A histidine, flanked by an asparagine and an aspartate, sits among the loops that form this site on a calcineurin-like phosphoesterase domain-containing protein from Pseudomonadota. The binder is an 88-residue helical miniprotein.

Target sequence: MLIAQITDTHLVLGGRKLAGRFDTEAAFDRLMQSLADQPVKPDLILFSGDLCEDAGEAECLHIGRALRSLGIPVLAVPGNHDARAPMLKGLEGMVEETGSGHLCVEDASRSVTILGLDTLVDGAPQGALCTARLAWLEDALSRNSGEEILIFMHHPPIATGQGNMDAIALGEGRPRFAELVAGHGGIKGILCGHMHRAITGSLAGVPVFIASSASHQLALDLREGQPYRFSTDPAQYALHIVEPGKPIVSHLVTV

Starting binder sequence: DRLDELIADFRAQIAQFEVLDDGDKEYFNYEIGAAARRYGPAVFEEMSRPFLKALGLSEDSPLGRFLREARRRIDEAREEIAAERARR

Predicted starting complex, target first:
């Protein structure tokens, strides 16, 4: 199975440039063209959050229409710049609402089960897995006991050494999430966004892949107490080769 | 609109701080915009506090006073917009 992971498009319509510098609408158009031009068509797109810069319904509708035009199934979760109601409206068929109102998704119809986690905390840049979301995850893992699982989420559950962004990564629920990951035995990988950098690590022996942004990247800085800075690195997305019984193989694609 | 005008004014003021290099100015320009449009001033303050320390500046420095004033003006603008929407 070939999975395209796209993340952190931060779409703004109407000609405004992000930070006075990044044309996120043009970057999104280039991303759509790059996906359409792939010689091997992805079987699935996972959108790991921060679709829209300002949680805009118009931006979410625009993204949904563009993604549907690719003819590839899509699953999405919110990032810290998104809001749930606009995503439900704009990304119909790509998001699912749980009984607690979170946008967690399960797709058990594939050779590897896909779980998407909503880590959004309204009005905050850091993420969380509250009691309700952890209960949903525990239940989903129990339903898929003995299966191979791929998790995707916006906020990384690991420290990356990029201290300025680690401070706003996954917060509440991280220890319990690590316990659930360790206890299942079948989780092949955890795909994340948020960091605007391509980063690899692990959690409880499970690979963690943080994809770089499809729009704009942050400069590497491993010093403490420094503000982040935007880099000149190109927009990217990831192609993951996911096969039962085999490790995930990941490629970065420059847009 | 009112947020765009406010953000433009902040950008003009940030440009005058010689203690900030171009990367720092870009950071504050973005974070003030995000605070105005998405997160509110409390998040902006939390993300800005470590940088005063890293620069060796107090909250009473010119930059510290600017950040505090920016926080106040953003809060006021967001309250006015919320009140206007509630009257519709």
């Amino acid at each position: 199975m070939l999975i395209a992971q796209i993340t952190d498009t931060h779409l703004v319509l109407g000609g405004r440039k992000l930070a006075g510098r990044f044309d996120t609408e043009a970057a999104f158009d280039r991303l759509m063209q790059s996906l359409a031009d792939q010689p091997v068509k992805p079987d699935l797109i996972l959108f790991s959050g921060d679709l829209c810069e300002d949680a805009g319904e118009a931006e979410c509708l625009h993204i949904g229409r563009a993604l549907r035009s690719l003819g590839i199934p899509v699953l999405a979760v919110p990032g810290n710049h998104d809001a749930r109601a606009p995503m439900l409206k704009g990304l119909e068929g790509m998001v699912e609402e749980t009984g607690s109102g979170h946008l967690c998704v399960e797709d058990a119809s594939r050779s590897v089960t896909i779980l998407g986690l909503d880590t959004l905390v309204d009005g905050a840049p850091q993420g969380a897995l509250c009691t309700a979301r952890l209960a949903w995850l525990e239940d989903a893992l129990s339903r898929n006991s003995g299966e191979e699982i791929l998790i995707f989420m916006h906020h990384p559950p690991i420290a990356t050494g990029q201290g300025n962004m680690d401070a706003i990564a996954l917060g509440e629920g991280r220890p319990r999430f690590a316990e659930l990951v360790a206890g299942h035995g079948g989780i092949k990988g955890i795909l994340c966004g948020h960091m605007h950098r391509a980063i690899t690590g692990s959690l409880a022996g499970v690979p963690v892949f943080i994809a770089s942004s499809a729009s704009h990247q942050l400069a590497l800085d491993l010093r403490e107490g420094q503000p982040y800075r935007f880099s000149t690195d190109p927009a990217q997305y990831a192609l993951h080769i996911v096969e039962p019984g085999k490790p995930i193989v990941s490629h970065l694609v420059t847009v | 609109d009112r947020l765009d005008e406010l953000i433009a004014d902040f950008r003009a003021q940030i440009a005058q701080f010689e203690v900030l290099d171009d990367g720092d100015k870009e950071y504050f320009n973005y974070e003030i915009g995000a605070a105005a449009r998405r997160y509110g001033p409390a998040v902006f303050e939390e993300m800005s506090r470590p940088f005063l320390k890293a620069l060796g500046l107090s909250e009473d420095s010119p930059l510290g006073r600017f950040l505090r004033e920016a926080r106040r003006r953003i809060d006021e603008a967001r309250e006015e917009i919320a009140a206007e929407r509630a009257r519709r």

All structures and effects described here are computational predictions, not measurements. The binder meets the target mainly through its second helix, with further contacts from the preceding loop and the third helix. Each candidate is built on the baseline, the best design so far, and compared with it. Every swap is in the binder.

Within the binder, the R38->P change is predicted to decrease affinity sharply. R38, on the second helix, hydrogen bonds to the backbone of the target's N80 and D82. Proline cannot donate such bonds and tends to disrupt a helix, which may be why no reliable complex emerges.

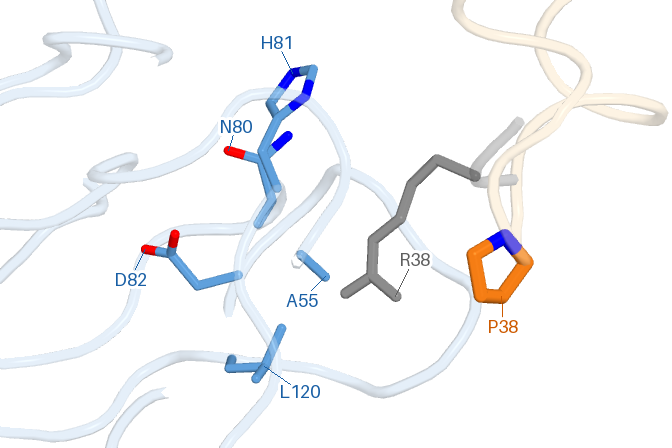
R38->P beside target N80, H81 and D82, with the old side chain gray, the new one orange and target residues blue. These views use one predicted model apiece and draw its polar contacts as dashes; the discussion ignores those that don't recur across predictions.

The binder with Y39->N is predicted to underperform the baseline. Y39 hydrogen bonds to the target's N80 and lies against its G123, A124 and P125. Asparagine only grazes these residues, probably being too small to cover them, and the binder's R38 also loses its bond to N80.

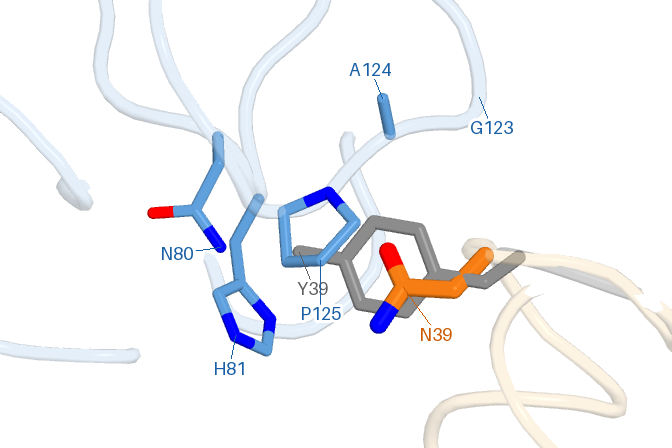
Y39->N near target N80 and G123 to P125.

Model output for Y39->F: improved binding to the target. Removing the hydroxyl costs the tyrosine's hydrogen bonds, and R38 again loses its bond to the target's N80. The ring, however, still covers the target's G123 to P125 and now rests against N80 and H81. Nonpolar contact seems to matter more here than hydrogen bonding. F39 enters the baseline.

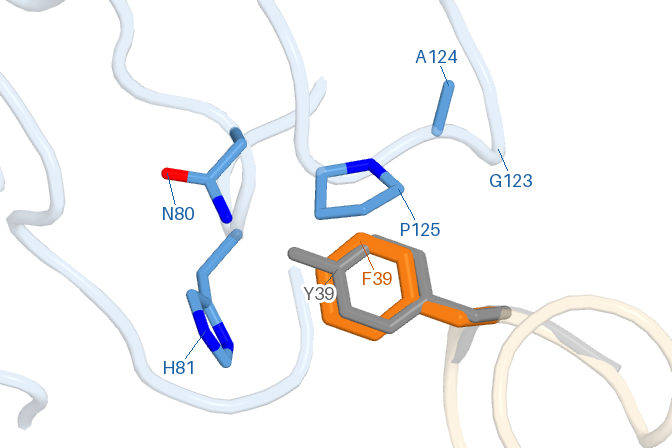
Y39->F among target N80, H81 and G123 to P125.

Together, D24->E and P50->R increase the binder's predicted affinity. E24, on the second helix, keeps the salt bridge to the target's R229, while position 50, on the third, remains at the fringe near the target's G225. The binder's Y30 gains contact with target L18, and its A54 with G225. Longer reach at 24 or a more regular helix at 50 could be responsible, but the effects cannot be separated. Both swaps are carried forward.

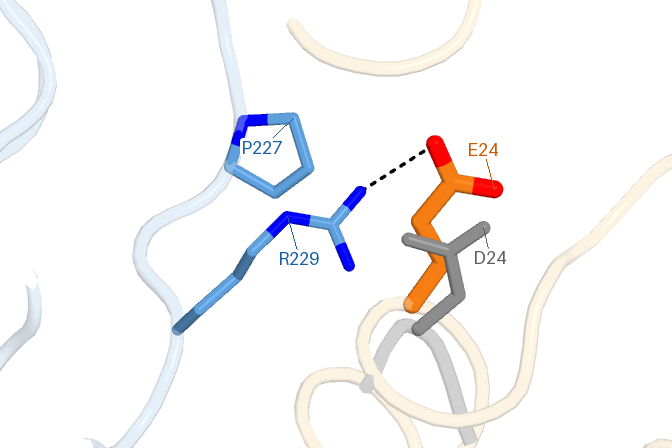
D24->E near target P227 and R229.

The candidate with R11->Y and R38->Q is expected to bind less well than the baseline. Either residue at 11, on the first helix, only brushes the target's A19 and G20. Q38 trades the bond to the target's D82 backbone for bonds to H81 and contact with D54. Losing a positive charge in this acidic neighborhood is a plausible cause, though Y11 may contribute.

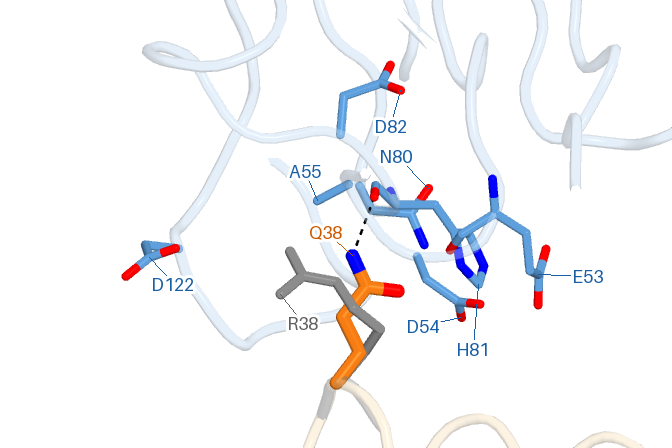
R38->Q near target D54, H81 and D82.

For R38->G combined with F51->N, the model gives severely impaired binding. Glycine removes the side chain that reaches the target's D82 backbone, and asparagine replaces the third-helix ring that lies against the target's P227. The binder can no longer be placed with confidence, and either swap or both could be the cause.

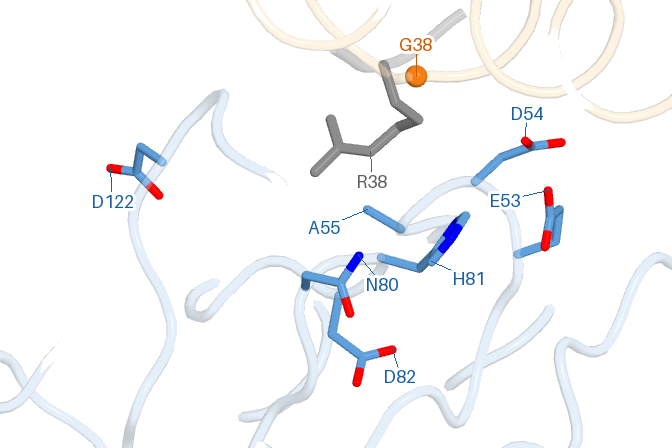
R38->G near target N80, H81 and D82.

The M47->P change leaves predicted affinity essentially unaltered. Neither residue at this third-helix position makes lasting contact with the target, which may explain why even proline is tolerated. The binder's A54 loses contact with target G225 at no evident cost. The baseline keeps M47.

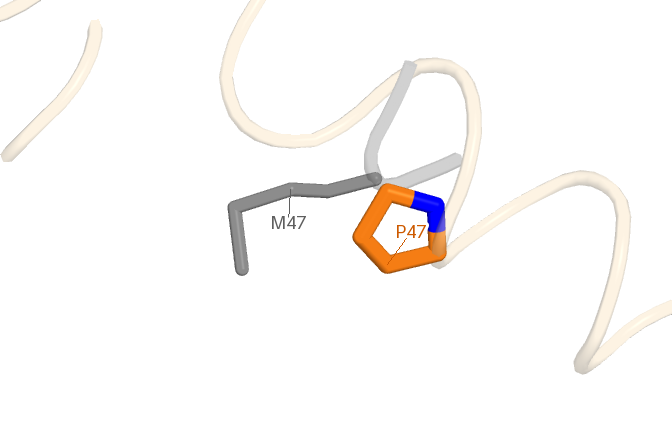
M47->P, with no target residue close enough to be drawn.

The binder with D4->E roughly matches the baseline in predicted binding. D4, on the first helix, has no persistent partner on the target. Glutamate keeps the charge and reaches just far enough to skim the target's R16, without forming a salt bridge. The swap is not retained.

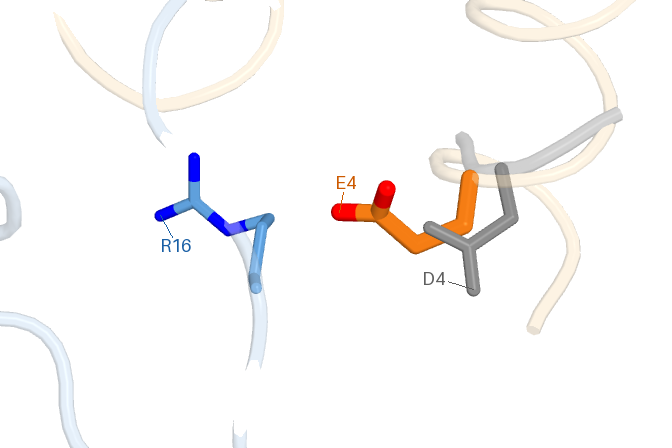
D4->E near target R16.

Model output for R38->N: impaired binding. Asparagine gives up the bond to the target's D82 backbone and bonds instead to its D54 and the backbone of E53. With no second swap involved, this suggests that a short, neutral side chain cannot replace arginine's reach and charge, even when it finds new partners.

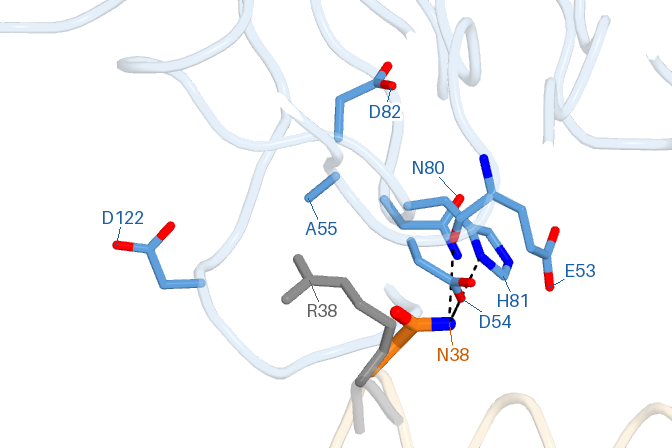
R38->N near target E53, D54 and D82.

Within the binder, F51->L lowers the computed affinity. Leucine still meets the target's P227, and the binder's R50 gains a hydrogen bond to target N164. However, the binder's Y27 loses contact with P227, and its E31 loses both its hydrogen bond and its packing with target Y228. The larger ring may help hold these neighbors in place.

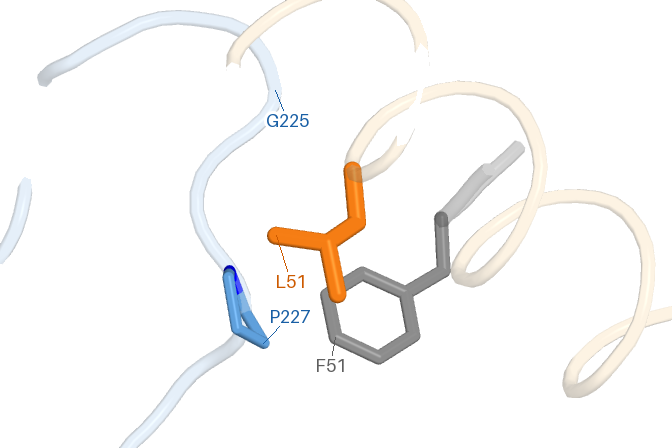
F51->L near target G225 and P227.

The candidate with R38->I and A54->D is predicted to fall far below the baseline. Isoleucine touches the target's D54 but cannot bond to the D82 backbone. The binder's own new aspartate, on the third helix, contacts target G225 as alanine did. A nonpolar side chain in polar surroundings fits the other losses at 38, but the added negative charge may share the blame.

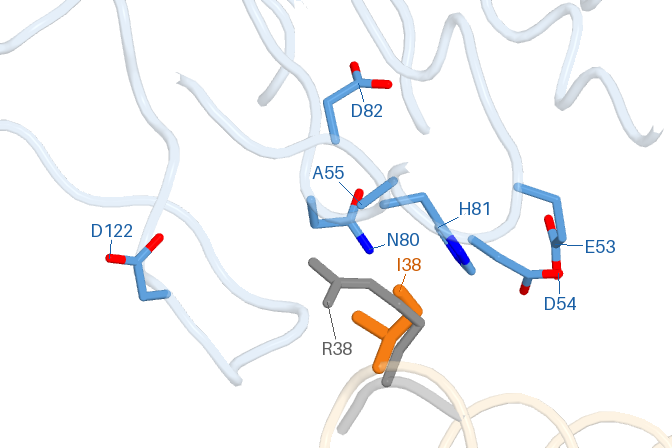
R38->I near target D54, H81 and D82.

For R37->L, the model indicates greatly impaired binding. R37, on the second helix, lies against the target's R16, so removing its charge might be expected to relieve repulsion. Instead, no dependable binding arrangement is found. Arginine may suit the target's nearby D54, but the contacts do not explain so large a loss.

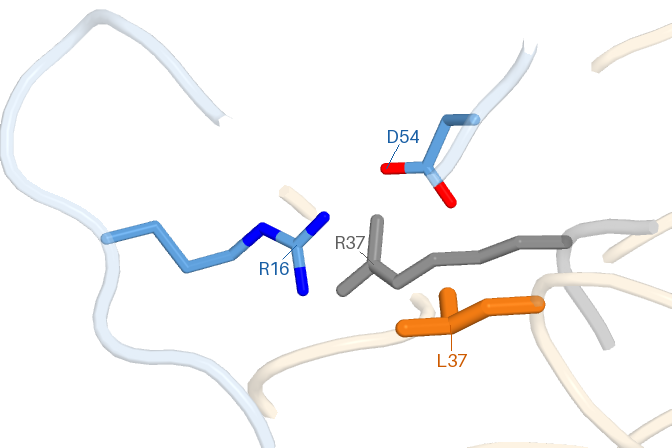
R37->L near target R16 and D54.

The E26->I change is predicted to weaken affinity. E26, on the second helix, forms a salt bridge with the target's R21 and touches its A19 and F230. Isoleucine nestles against the target's R21, F22 and F230, but this nonpolar contact apparently cannot make up for the lost charge pair.

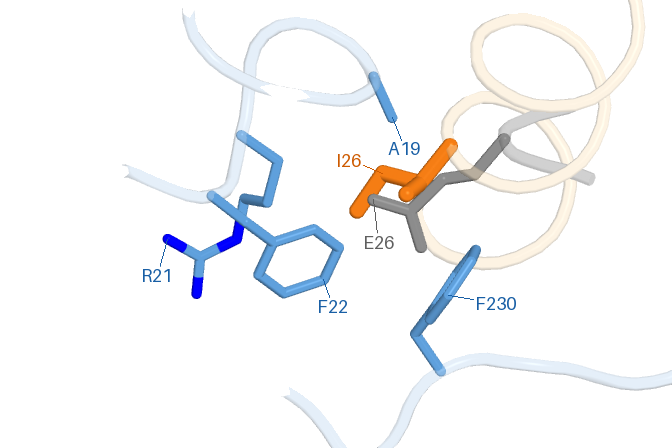
E26->I among target A19, R21, F22 and F230.

The binder with Y30->S trails the baseline in modelled binding. Y30, midway along the second helix, spans the target's L18, E53 and F230 and hydrogen bonds to E53. Serine keeps contact with F230 and bonds to target Y228, but is probably too short to bridge the site as the ring does.

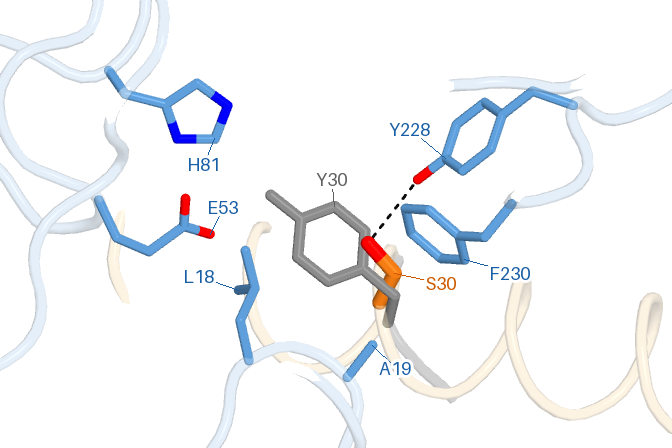
Y30->S among target L18, E53, Y228 and F230.

Model output for E24->Q with F39->Y: impaired binding. Glutamine touches the target's P227 and R229 but forms no salt bridge. Tyrosine recovers its bonds to target N80 and loses contact with H81, while the binder's E31 disengages from target Y228. The earlier comparison favored phenylalanine at 39, so this result does not isolate the value of the charge at 24.

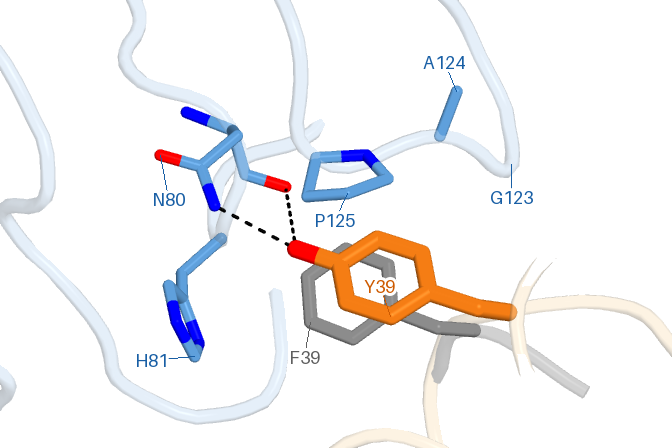
F39->Y near target N80, H81 and G123 to P125.

Within the binder, F39->V causes a large drop in predicted affinity. Of the target's N80, H81, G123, A124 and P125, all covered by phenylalanine, valine reaches only G123. Taken with the asparagine result, this suggests that nonpolar character is not enough and that the position needs the breadth of a ring.

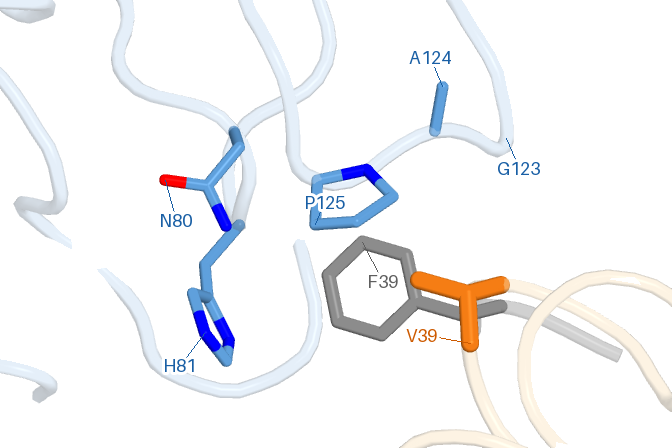
F39->V near target N80, H81 and G123 to P125.

The binder with F28->I is predicted to outbind the baseline. Neither side chain at this second-helix position stays in contact with the target, and the only contact change is the loss of that between binder A54 and target G225. The contacts therefore do not explain the gain, which may arise from packing within the binder. I28 is kept.

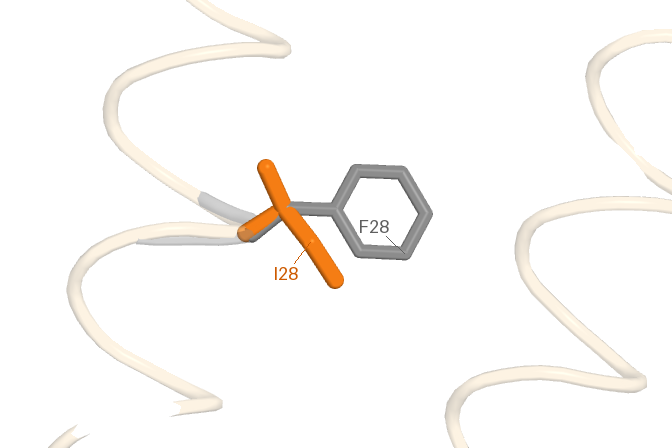
F28->I, with no target residue near enough to be shown.

This candidate is the best overall, carrying D24->E, F28->I, Y39->F and P50->R. Its interface is modelled with confidence, and it is predicted to bind far better than the starting design.

Final binder sequence: DRLDELIADFRAQIAQFEVLDDGEKEYINYEIGAAARRFGPAVFEEMSRRFLKALGLSEDSPLGRFLREARRRIDEAREEIAAERARR

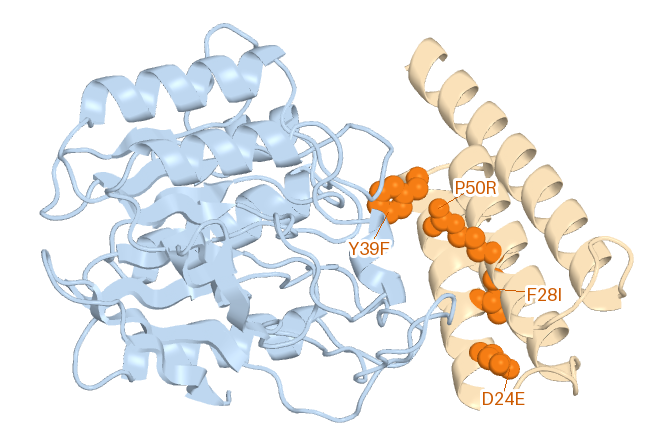
The final complex, with the target pale blue, the binder pale orange and side chains that differ from the start as orange spheres.

Against this target, the predictions favor an interface carried by the binder's second helix. Position 38 prefers arginine, which in the final model bonds to the backbone of the target's N80, H81 and D82. Position 39 prefers phenylalanine, spread between the target's H81 and its G123 to P125 loop. Arginine is also favored over leucine at 37, despite the target's neighboring R16.

Further along the interface, the models favor tyrosine at 30 to reach the target's E53, glutamate at 26 to pair with its R21, and phenylalanine at 51 against its P227. The best design also keeps D21 and E24 beside the target's R229, and Y27 and E31 against its Y228, though none of these is tested alone. Away from the contact surface, isoleucine is preferred to phenylalanine at 28. The predictions argue against shrinking the rings at 30, 39 and 51, or replacing the charged residues at 26, 37 and 38 with neutral ones, even when the replacement makes new contacts.